Reading the interface of a Cas6/Cmx6 minibinder

A proline set in a helix, between a leucine and an arginine, marks this site on the bacterial type I-MYXAN CRISPR-associated protein Cas6/Cmx6. Nothing here is tested at the bench: structures and binding effects are all computed.

Target sequence: MPRDLRDPIGSQTIDCAFPVQGETIPVDHGYPLYAALSAVPGVGPWLHDAADVAILSIRGRYVRPGRLQLNERSRLRLRLSAVDLPRTLLLTGKTIDIDGQPVTIGVPQTLLPRPAVALYAHVVTTRNGEDAQRFDAEIGRQLDAIEVTGKPTRGKRRVLRIKDKTVVGHSLLISELSADDSLRLQSLGLGGRRKMGCGVFVPWRG

Starting binder, 67 residues: SDEEQRRLTLGLFKIFLNFIDKNKLSKKEKREKIKGMQLYLEEMGKYLSDEDYVKRMFILRKRRAAI

Here is the predicted structure of the unmutated complex.
């Protein structure tokens, strides 16, 4: 029997991954990227109000302190409900300004999240996140609230610039996940600032 | 799998048509979104049969012409 994704697809979480072209961006680009996308007419108002959109950090080659070089594998990757895909399609061909650097957005591919026994976020921010014990307790509470069972392992402390504030978080591994819980965690994330690359989980690569 | 990508792409096309038909969009907005969808289908066309691809591109052409 063919699987019919059309019936449940509207609520399906997908990733929409756009190639990007440009020179360098800051390593800490979560806020400038969100600000740049918010400035795009036709996208900004939706992005500002959306409750379930995440923006993954752009990957690149570390070429000097604080800077990433964009390359052919660099992607602007949005995580969103499938019903919102039409809102993103006008991004193709746009040039956005990430902290003074022009970046041109290409044609996207769409991806389904894949189940994994372990998921990783490079940074998760919580209230009282500077206190490691309070961070761990808050992660436990949030996992319970989203009905995900897994084993958290707190990683390195991370410092981010969000507008004019310094925000502290930690990298975070969640392991021992069931397939359903791994998909749920990818859809919902943990902590705040998911539009700035925080609390967005991807399969752990070891 | 390739079959999962095919089904996703076809489902997203249906979602796109519903979006265009159900939302009040200016002529400019419709043109931009239809162009974006054409480019997306060209990128994802490797997962579609020629028949599925050609049919959907024809539908988009008609919608653009009707603006």
């Amino acid at each position: 029997m063919p699987r019919d994704l059309r019936d449940p697809i509207g609520s399906q979480t997908i990733d929409c991954a756009f190639p990007v072209q440009g020179e360098t961006i800051p390593v800490d680009h979560g806020y400038p990227l969100y600000a740049a996308l918010s400035a795009v007419p036709g996208v900004g108002p939706w992005l500002h109000d959306a409750a379930d959109v995440a923006i993954l950090s752009i990957r690149g080659r570390y070429v000097r302190p604080g800077r990433l070089q964009l390359n052919e594998r660099s992607r602007l990757r949005l995580r969103l409900s499938a019903v919102d895909l039409p809102r993103t399609l006008l991004l193709t061909g746009k040039t956005i300004d990430i902290d003074g650097q022009p970046v041109t957005i290409g044609v996207p591919q769409t991806l389904l999240p894949r189940p994994a026994v372990a998921l990783y976020a490079h940074v998760v921010t919580t209230r009282n996140g500077e206190d490691a014990q309070r961070f761990d307790a808050e992660i436990g509470r949030q996992l319970d609230a989203i009905e995900v069972t897994g084993k958290p392992t707190r990683g390195k402390r991370r410092v981010l610039r969000i507008k004019d504030k310094t925000v502290v978080g930690h990298s975070l591994l969640i392991s021992e996940l069931s397939a359903d819980d791994s998909l749920r965690l990818q859809s919902l994330g943990l902590g705040g600032r998911r539009k700035m690359g925080c609390g967005v989980f991807v399969p752990w690569r070891g | 799998s390739d079959e999962e990508q095919r089904r996703l792409t076809l489902g997203l096309f249906k979602i796109f048509l519903n979006f265009i038909d159900k939302n009040k969009l200016s002529k400019k907005e419709k043109r931009e979104k239809i162009k974006g969808m054409q480019l997306y289908l060209e990128e994802m066309g490797k997962y579609l049969s020629d028949e599925d691809y050609v049919k959907r591109m024809f539908i988009l052409r008609k919608r653009r012409a009707a603006i």

Mutations are always in the binder. Each variant is built from and compared with the current lead, initially the starting design.

Problem: What follows from glutamine in place of Ser1, at the chain's tip, and tyrosine in place of Ile15, in helix 1?

Solution: The modelled interaction gets much weaker. Position 1 only grazes target Arg114 either way. Ile15 nestles among target Ile9, Ala82, Val83 and Pro86; tyrosine leaves Ala82 and Pro86 and hydrogen-bonds to target Asp7 and the Gly10 backbone. The new bonds may not repay the lost nonpolar fit.

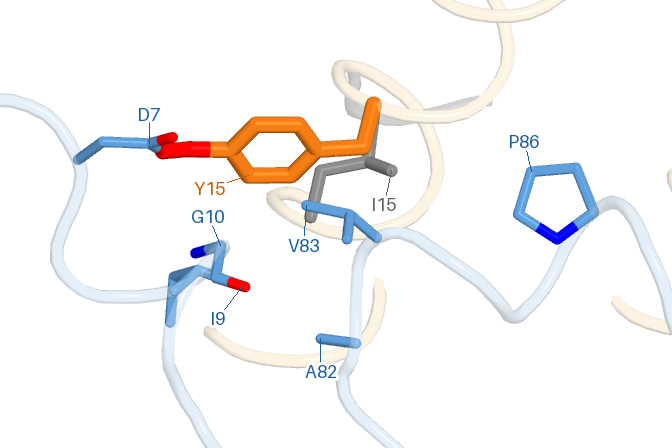
Tyrosine (orange) in place of Ile15 (gray), with target residues including Ile9, Ala82 and Pro86 in blue. Dashes in these pictures mark polar contacts in a single prediction; the description keeps to bonds found in a majority of the models.

Problem: How does glycine in place of Ser1 fare alongside tyrosine in place of Phe19, in helix 1?

Solution: The ranking is essentially unchanged, so the lead stays. Glycine remains peripheral, and either ring at position 19 rests on target Pro86 and Arg87.

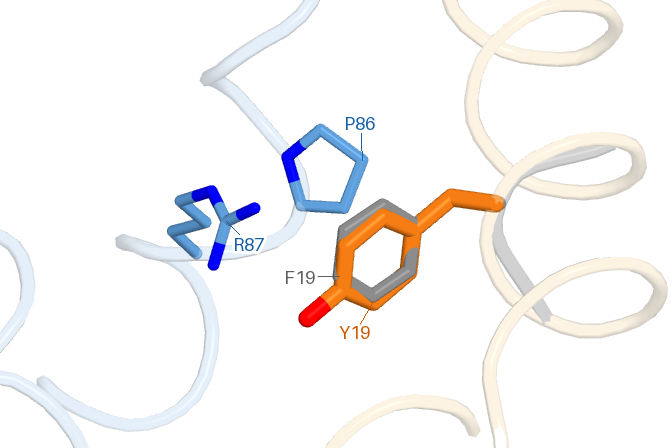
Tyrosine in place of Phe19, with target Pro86 and Arg87.

Problem: What happens with lysine in place of both Gly36 and Glu43, in helix 2?

Solution: This variant ranks far lower and cannot be placed reliably. In the lead, Gly36 skims target Leu89, while Glu43 touches target Val107 and hydrogen-bonds to target Gln109. Crowding or altered charge could be responsible.

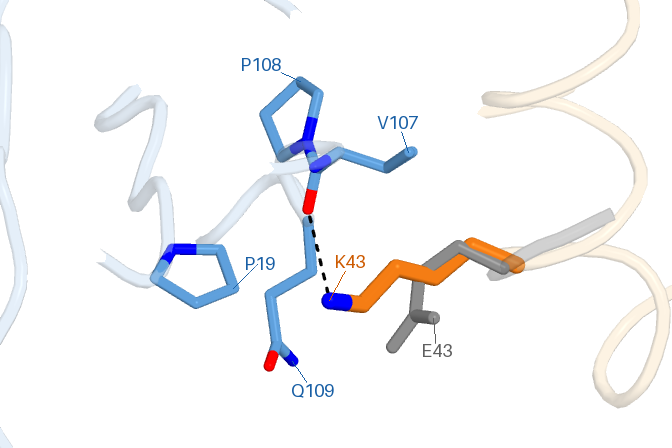
Lysine in place of Glu43, with target Val107, Pro108 and Gln109.

Problem: What about lysine in place of Glu4 and arginine in place of Leu8, in helix 1?

Solution: The modelled interaction weakens sharply, and the binder's position becomes uncertain. The lead's Glu4 forms a salt bridge with target Arg114, and its Leu8 lies against target Ile9, Thr110 and Leu112. Positive charges plausibly suit neither setting.

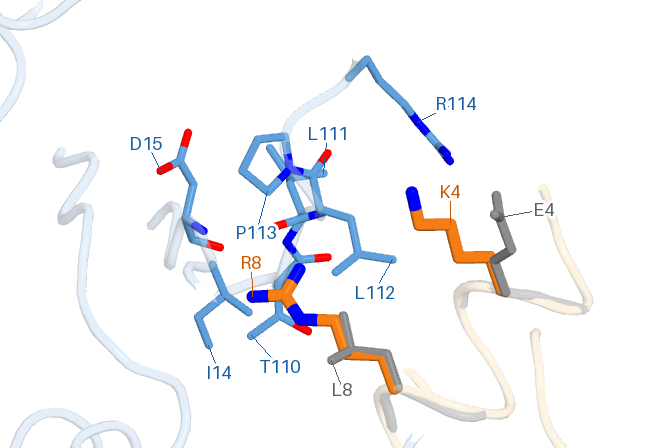
Lysine in place of Glu4 and arginine in place of Leu8, overlaid on the earlier pose, with target Leu112 and Arg114.

Problem: How do isoleucine in place of Leu12 (helix 1) and valine in place of Leu39 (helix 2) compare?

Solution: They rank lower. Valine keeps target Val107, but isoleucine holds only target Leu85 and Thr110, losing Ile14 and Ala82. Binder Phe16 also loses target Leu89. Branching nearer the backbone may spoil the fit.

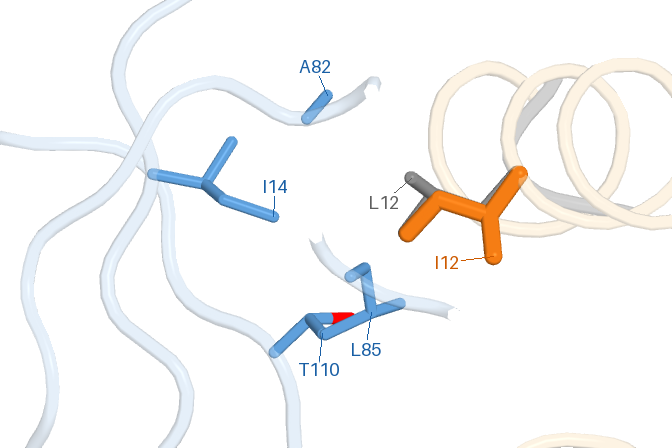
Isoleucine in place of Leu12, with target Ile14, Ala82, Leu85 and Thr110.

Problem: What does valine in place of Lys33, in helix 2, do?

Solution: The modelled interaction gets stronger, and this variant becomes the current lead. Lysine's hydrogen bond to the target's Pro86 backbone gives way to nonpolar contact with target Leu90, which likely suits this leucine-rich surface better. Binder Phe16 also gains target Leu85, and binder Asn23 hydrogen-bonds to target Arg87.

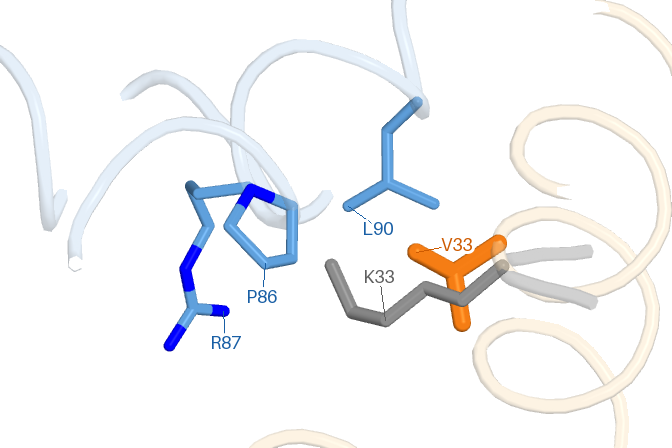
Valine in place of Lys33, with target Pro86, Arg87 and Leu90.

Problem: Does aspartate in place of Asn18, in helix 1, matter?

Solution: The variant ranks about level and is not kept. Neither residue makes lasting target contact, though binder Asn23 loses its hydrogen bond and binder Leu8 loses target Ile9.

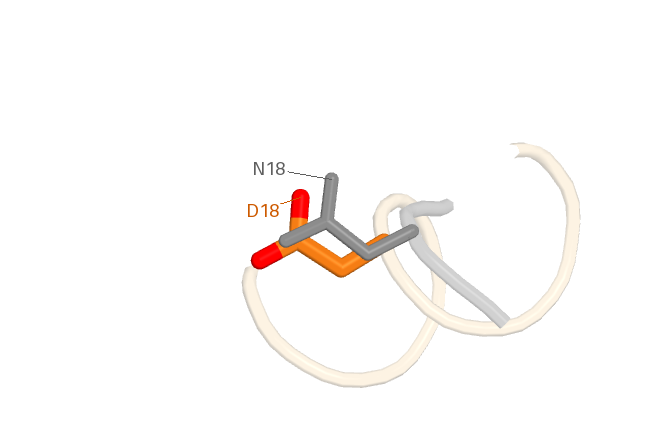
Aspartate in place of Asn18, with no target residue close enough to draw.

Problem: What comes of tryptophan in place of Phe19 and serine in place of Met44, in helix 2?

Solution: The modelled interaction holds steady, and the lead stands. Tryptophan covers target Pro86 and Arg87 as phenylalanine does, while serine gives up methionine's contact with target Gln109. That contact may be dispensable, unless the larger ring compensates.

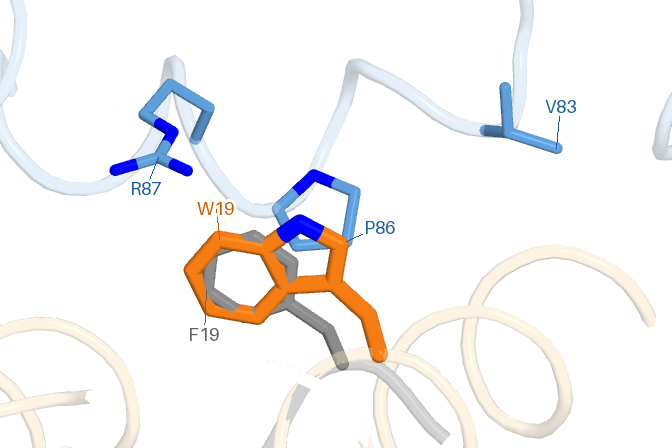
Tryptophan in place of Phe19, with target Val83, Pro86 and Arg87.

Problem: How does asparagine in place of Leu8 combine with isoleucine in place of Gly36?

Solution: The pair ranks far lower. The binder docks differently, with isoleucine against target Leu85, Pro108 and Thr110, and asparagine abandoning leucine's target partners Ile9, Ile14 and Leu112. Lost nonpolar contact, added bulk or both could explain it.

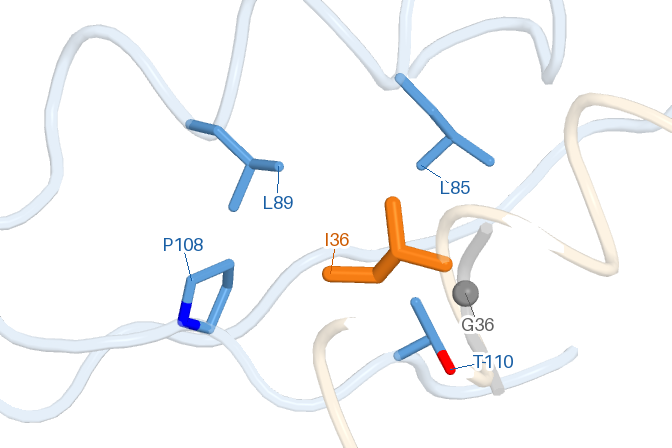
Isoleucine in place of Gly36, the earlier binder overlaid on the new pose, with target Leu85, Leu89, Pro108 and Thr110.

Problem: What is the effect of proline in place of Lys24, in the loop after helix 1?

Solution: The ranking hardly moves, so Lys24 stays. Neither residue engages the target, and the loop apparently accommodates proline's rigidity.

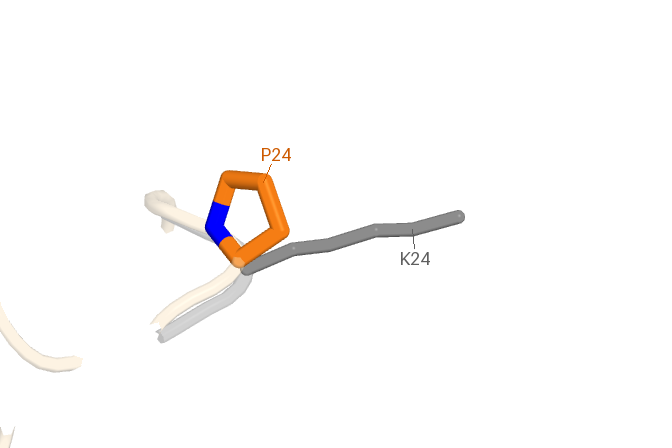
Proline in place of Lys24, with no target residue close enough to draw.

Problem: Where does leucine in place of Phe16, in helix 1, land?

Solution: The modelled interaction gets weaker. Phenylalanine spans target Leu85, Pro86 and Leu89, whereas leucine reaches only Pro86. Binder Tyr40 loses both leucines too, suggesting that the ring supports a shared nonpolar cluster.

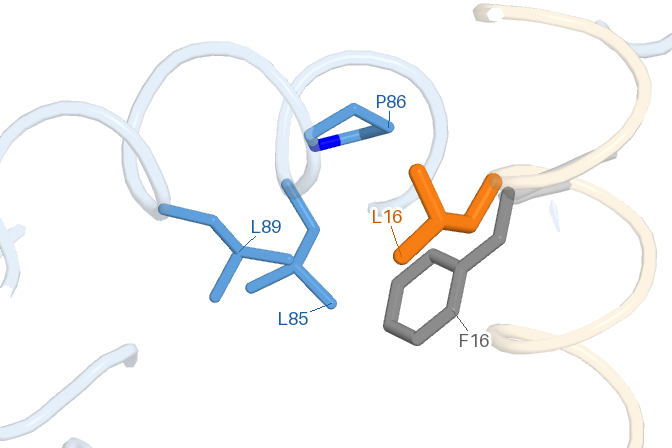
Leucine in place of Phe16, with target Leu85, Pro86 and Leu89.

Problem: What results from aspartate in place of Tyr40 and phenylalanine in place of Met44, in helix 2?

Solution: The variant ranks much lower. In a different docking arrangement, aspartate keeps tyrosine's hydrogen bond to target Thr110 but loses target Leu85 and Leu89, probably a costly loss of nonpolar cover. Position 44 moves from target Gln109 to Leu112.

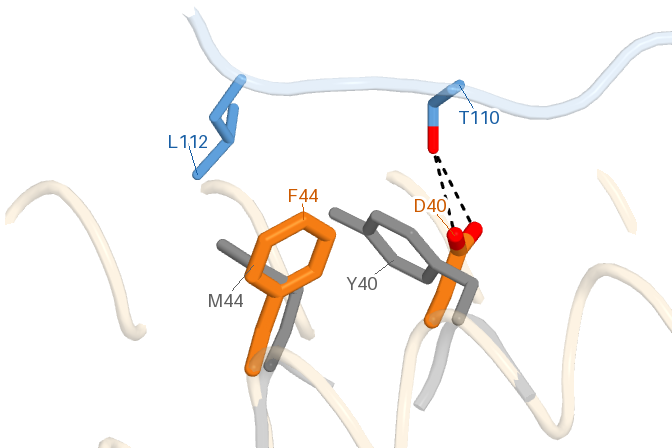
Aspartate in place of Tyr40 and phenylalanine in place of Met44, the earlier binder overlaid on the new pose, with target Thr110 and Leu112.

Problem: What about glutamine in place of Glu32, also in helix 2, with threonine in place of Tyr40?

Solution: The modelled interaction becomes far weaker. The binder shifts, and position 32 trades a salt bridge with target Lys94 for a hydrogen bond to the target's Thr92 backbone. Threonine, like aspartate, bonds to target Thr110 yet misses the leucines. Both Tyr40 variants carry another mutation, but together they suggest the ring matters.

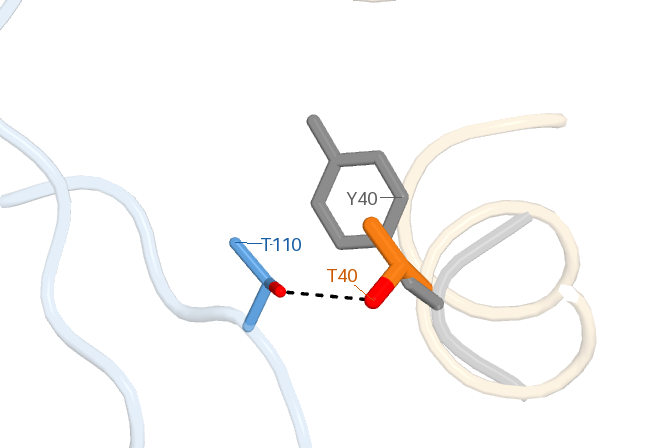
Threonine in place of Tyr40, the earlier binder overlaid on the new pose, with target Thr110.

Problem: How does aspartate in place of Asn18 fare with glutamate in place of Phe58, in helix 3?

Solution: This variant ranks higher and becomes the current lead. Neither position touches the target steadily, before or after, so contacts do not explain the gain. Since Asp18 alone changes little, Glu58 or the combination is the likely cause.

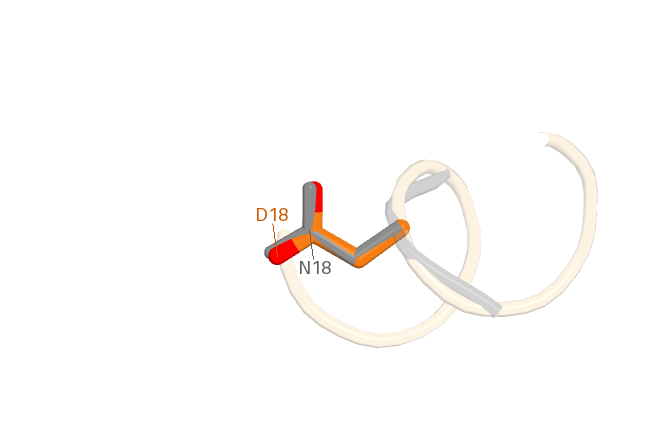
Aspartate in place of Asn18, with no target residue near enough to show.

Problem: What follows from glutamate in place of Asn23, in the loop after helix 1, and glutamine in place of Arg56, in helix 3?

Solution: The modelled interaction strengthens, and both mutations are kept. Asparagine's hydrogen bond to target Arg87 becomes a salt bridge, while position 56 stays off the interface. The charge pairing plausibly helps, but neither mutation is tried alone.

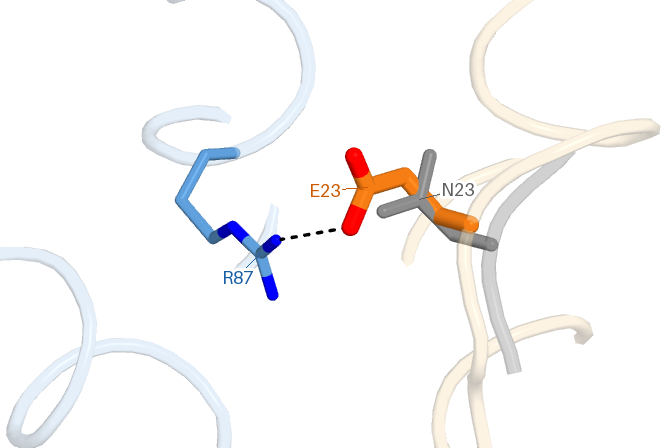
Glutamate in place of Asn23, with target Arg87.

The best design overall carries Asp18, Glu23, Val33, Gln56 and Glu58. It ranks far higher than the start, with a confidently predicted interface.

Final sequence: SDEEQRRLTLGLFKIFLDFIDKEKLSKKEKREVIKGMQLYLEEMGKYLSDEDYVKQMEILRKRRAAI

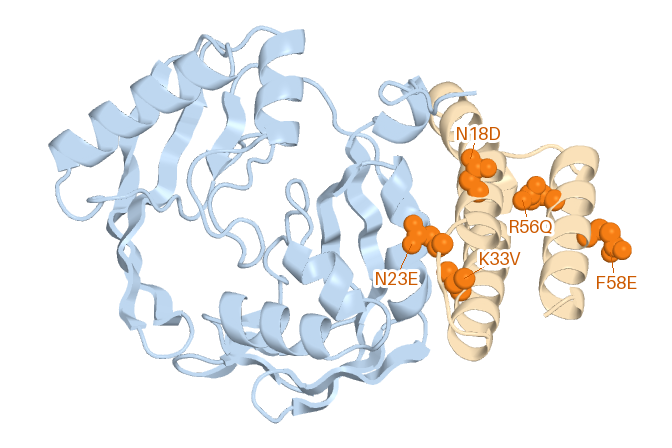
The final complex, with the target pale blue, the binder pale orange and side chains that differ from the start as orange spheres.

The predictions favor a nonpolar core over the target's helix from Ala82 to Leu90: binder Leu12, Ile15, Phe16, Val33 and Tyr40, plus an aromatic ring at 19, with Leu8 against target Ile14 and Leu112. Around it, they favor binder glutamates at 4, 23, 32 and 43, facing target Arg114, Arg87, Lys94 and Gln109 respectively. They disfavor shrinking Phe16 and, on evidence from paired mutations, losing Tyr40's ring, putting tyrosine at 15 or polar residues at 8, adding branching near the backbone at 12 or 39, enlarging Gly36, or reversing the charge at 4 or 43.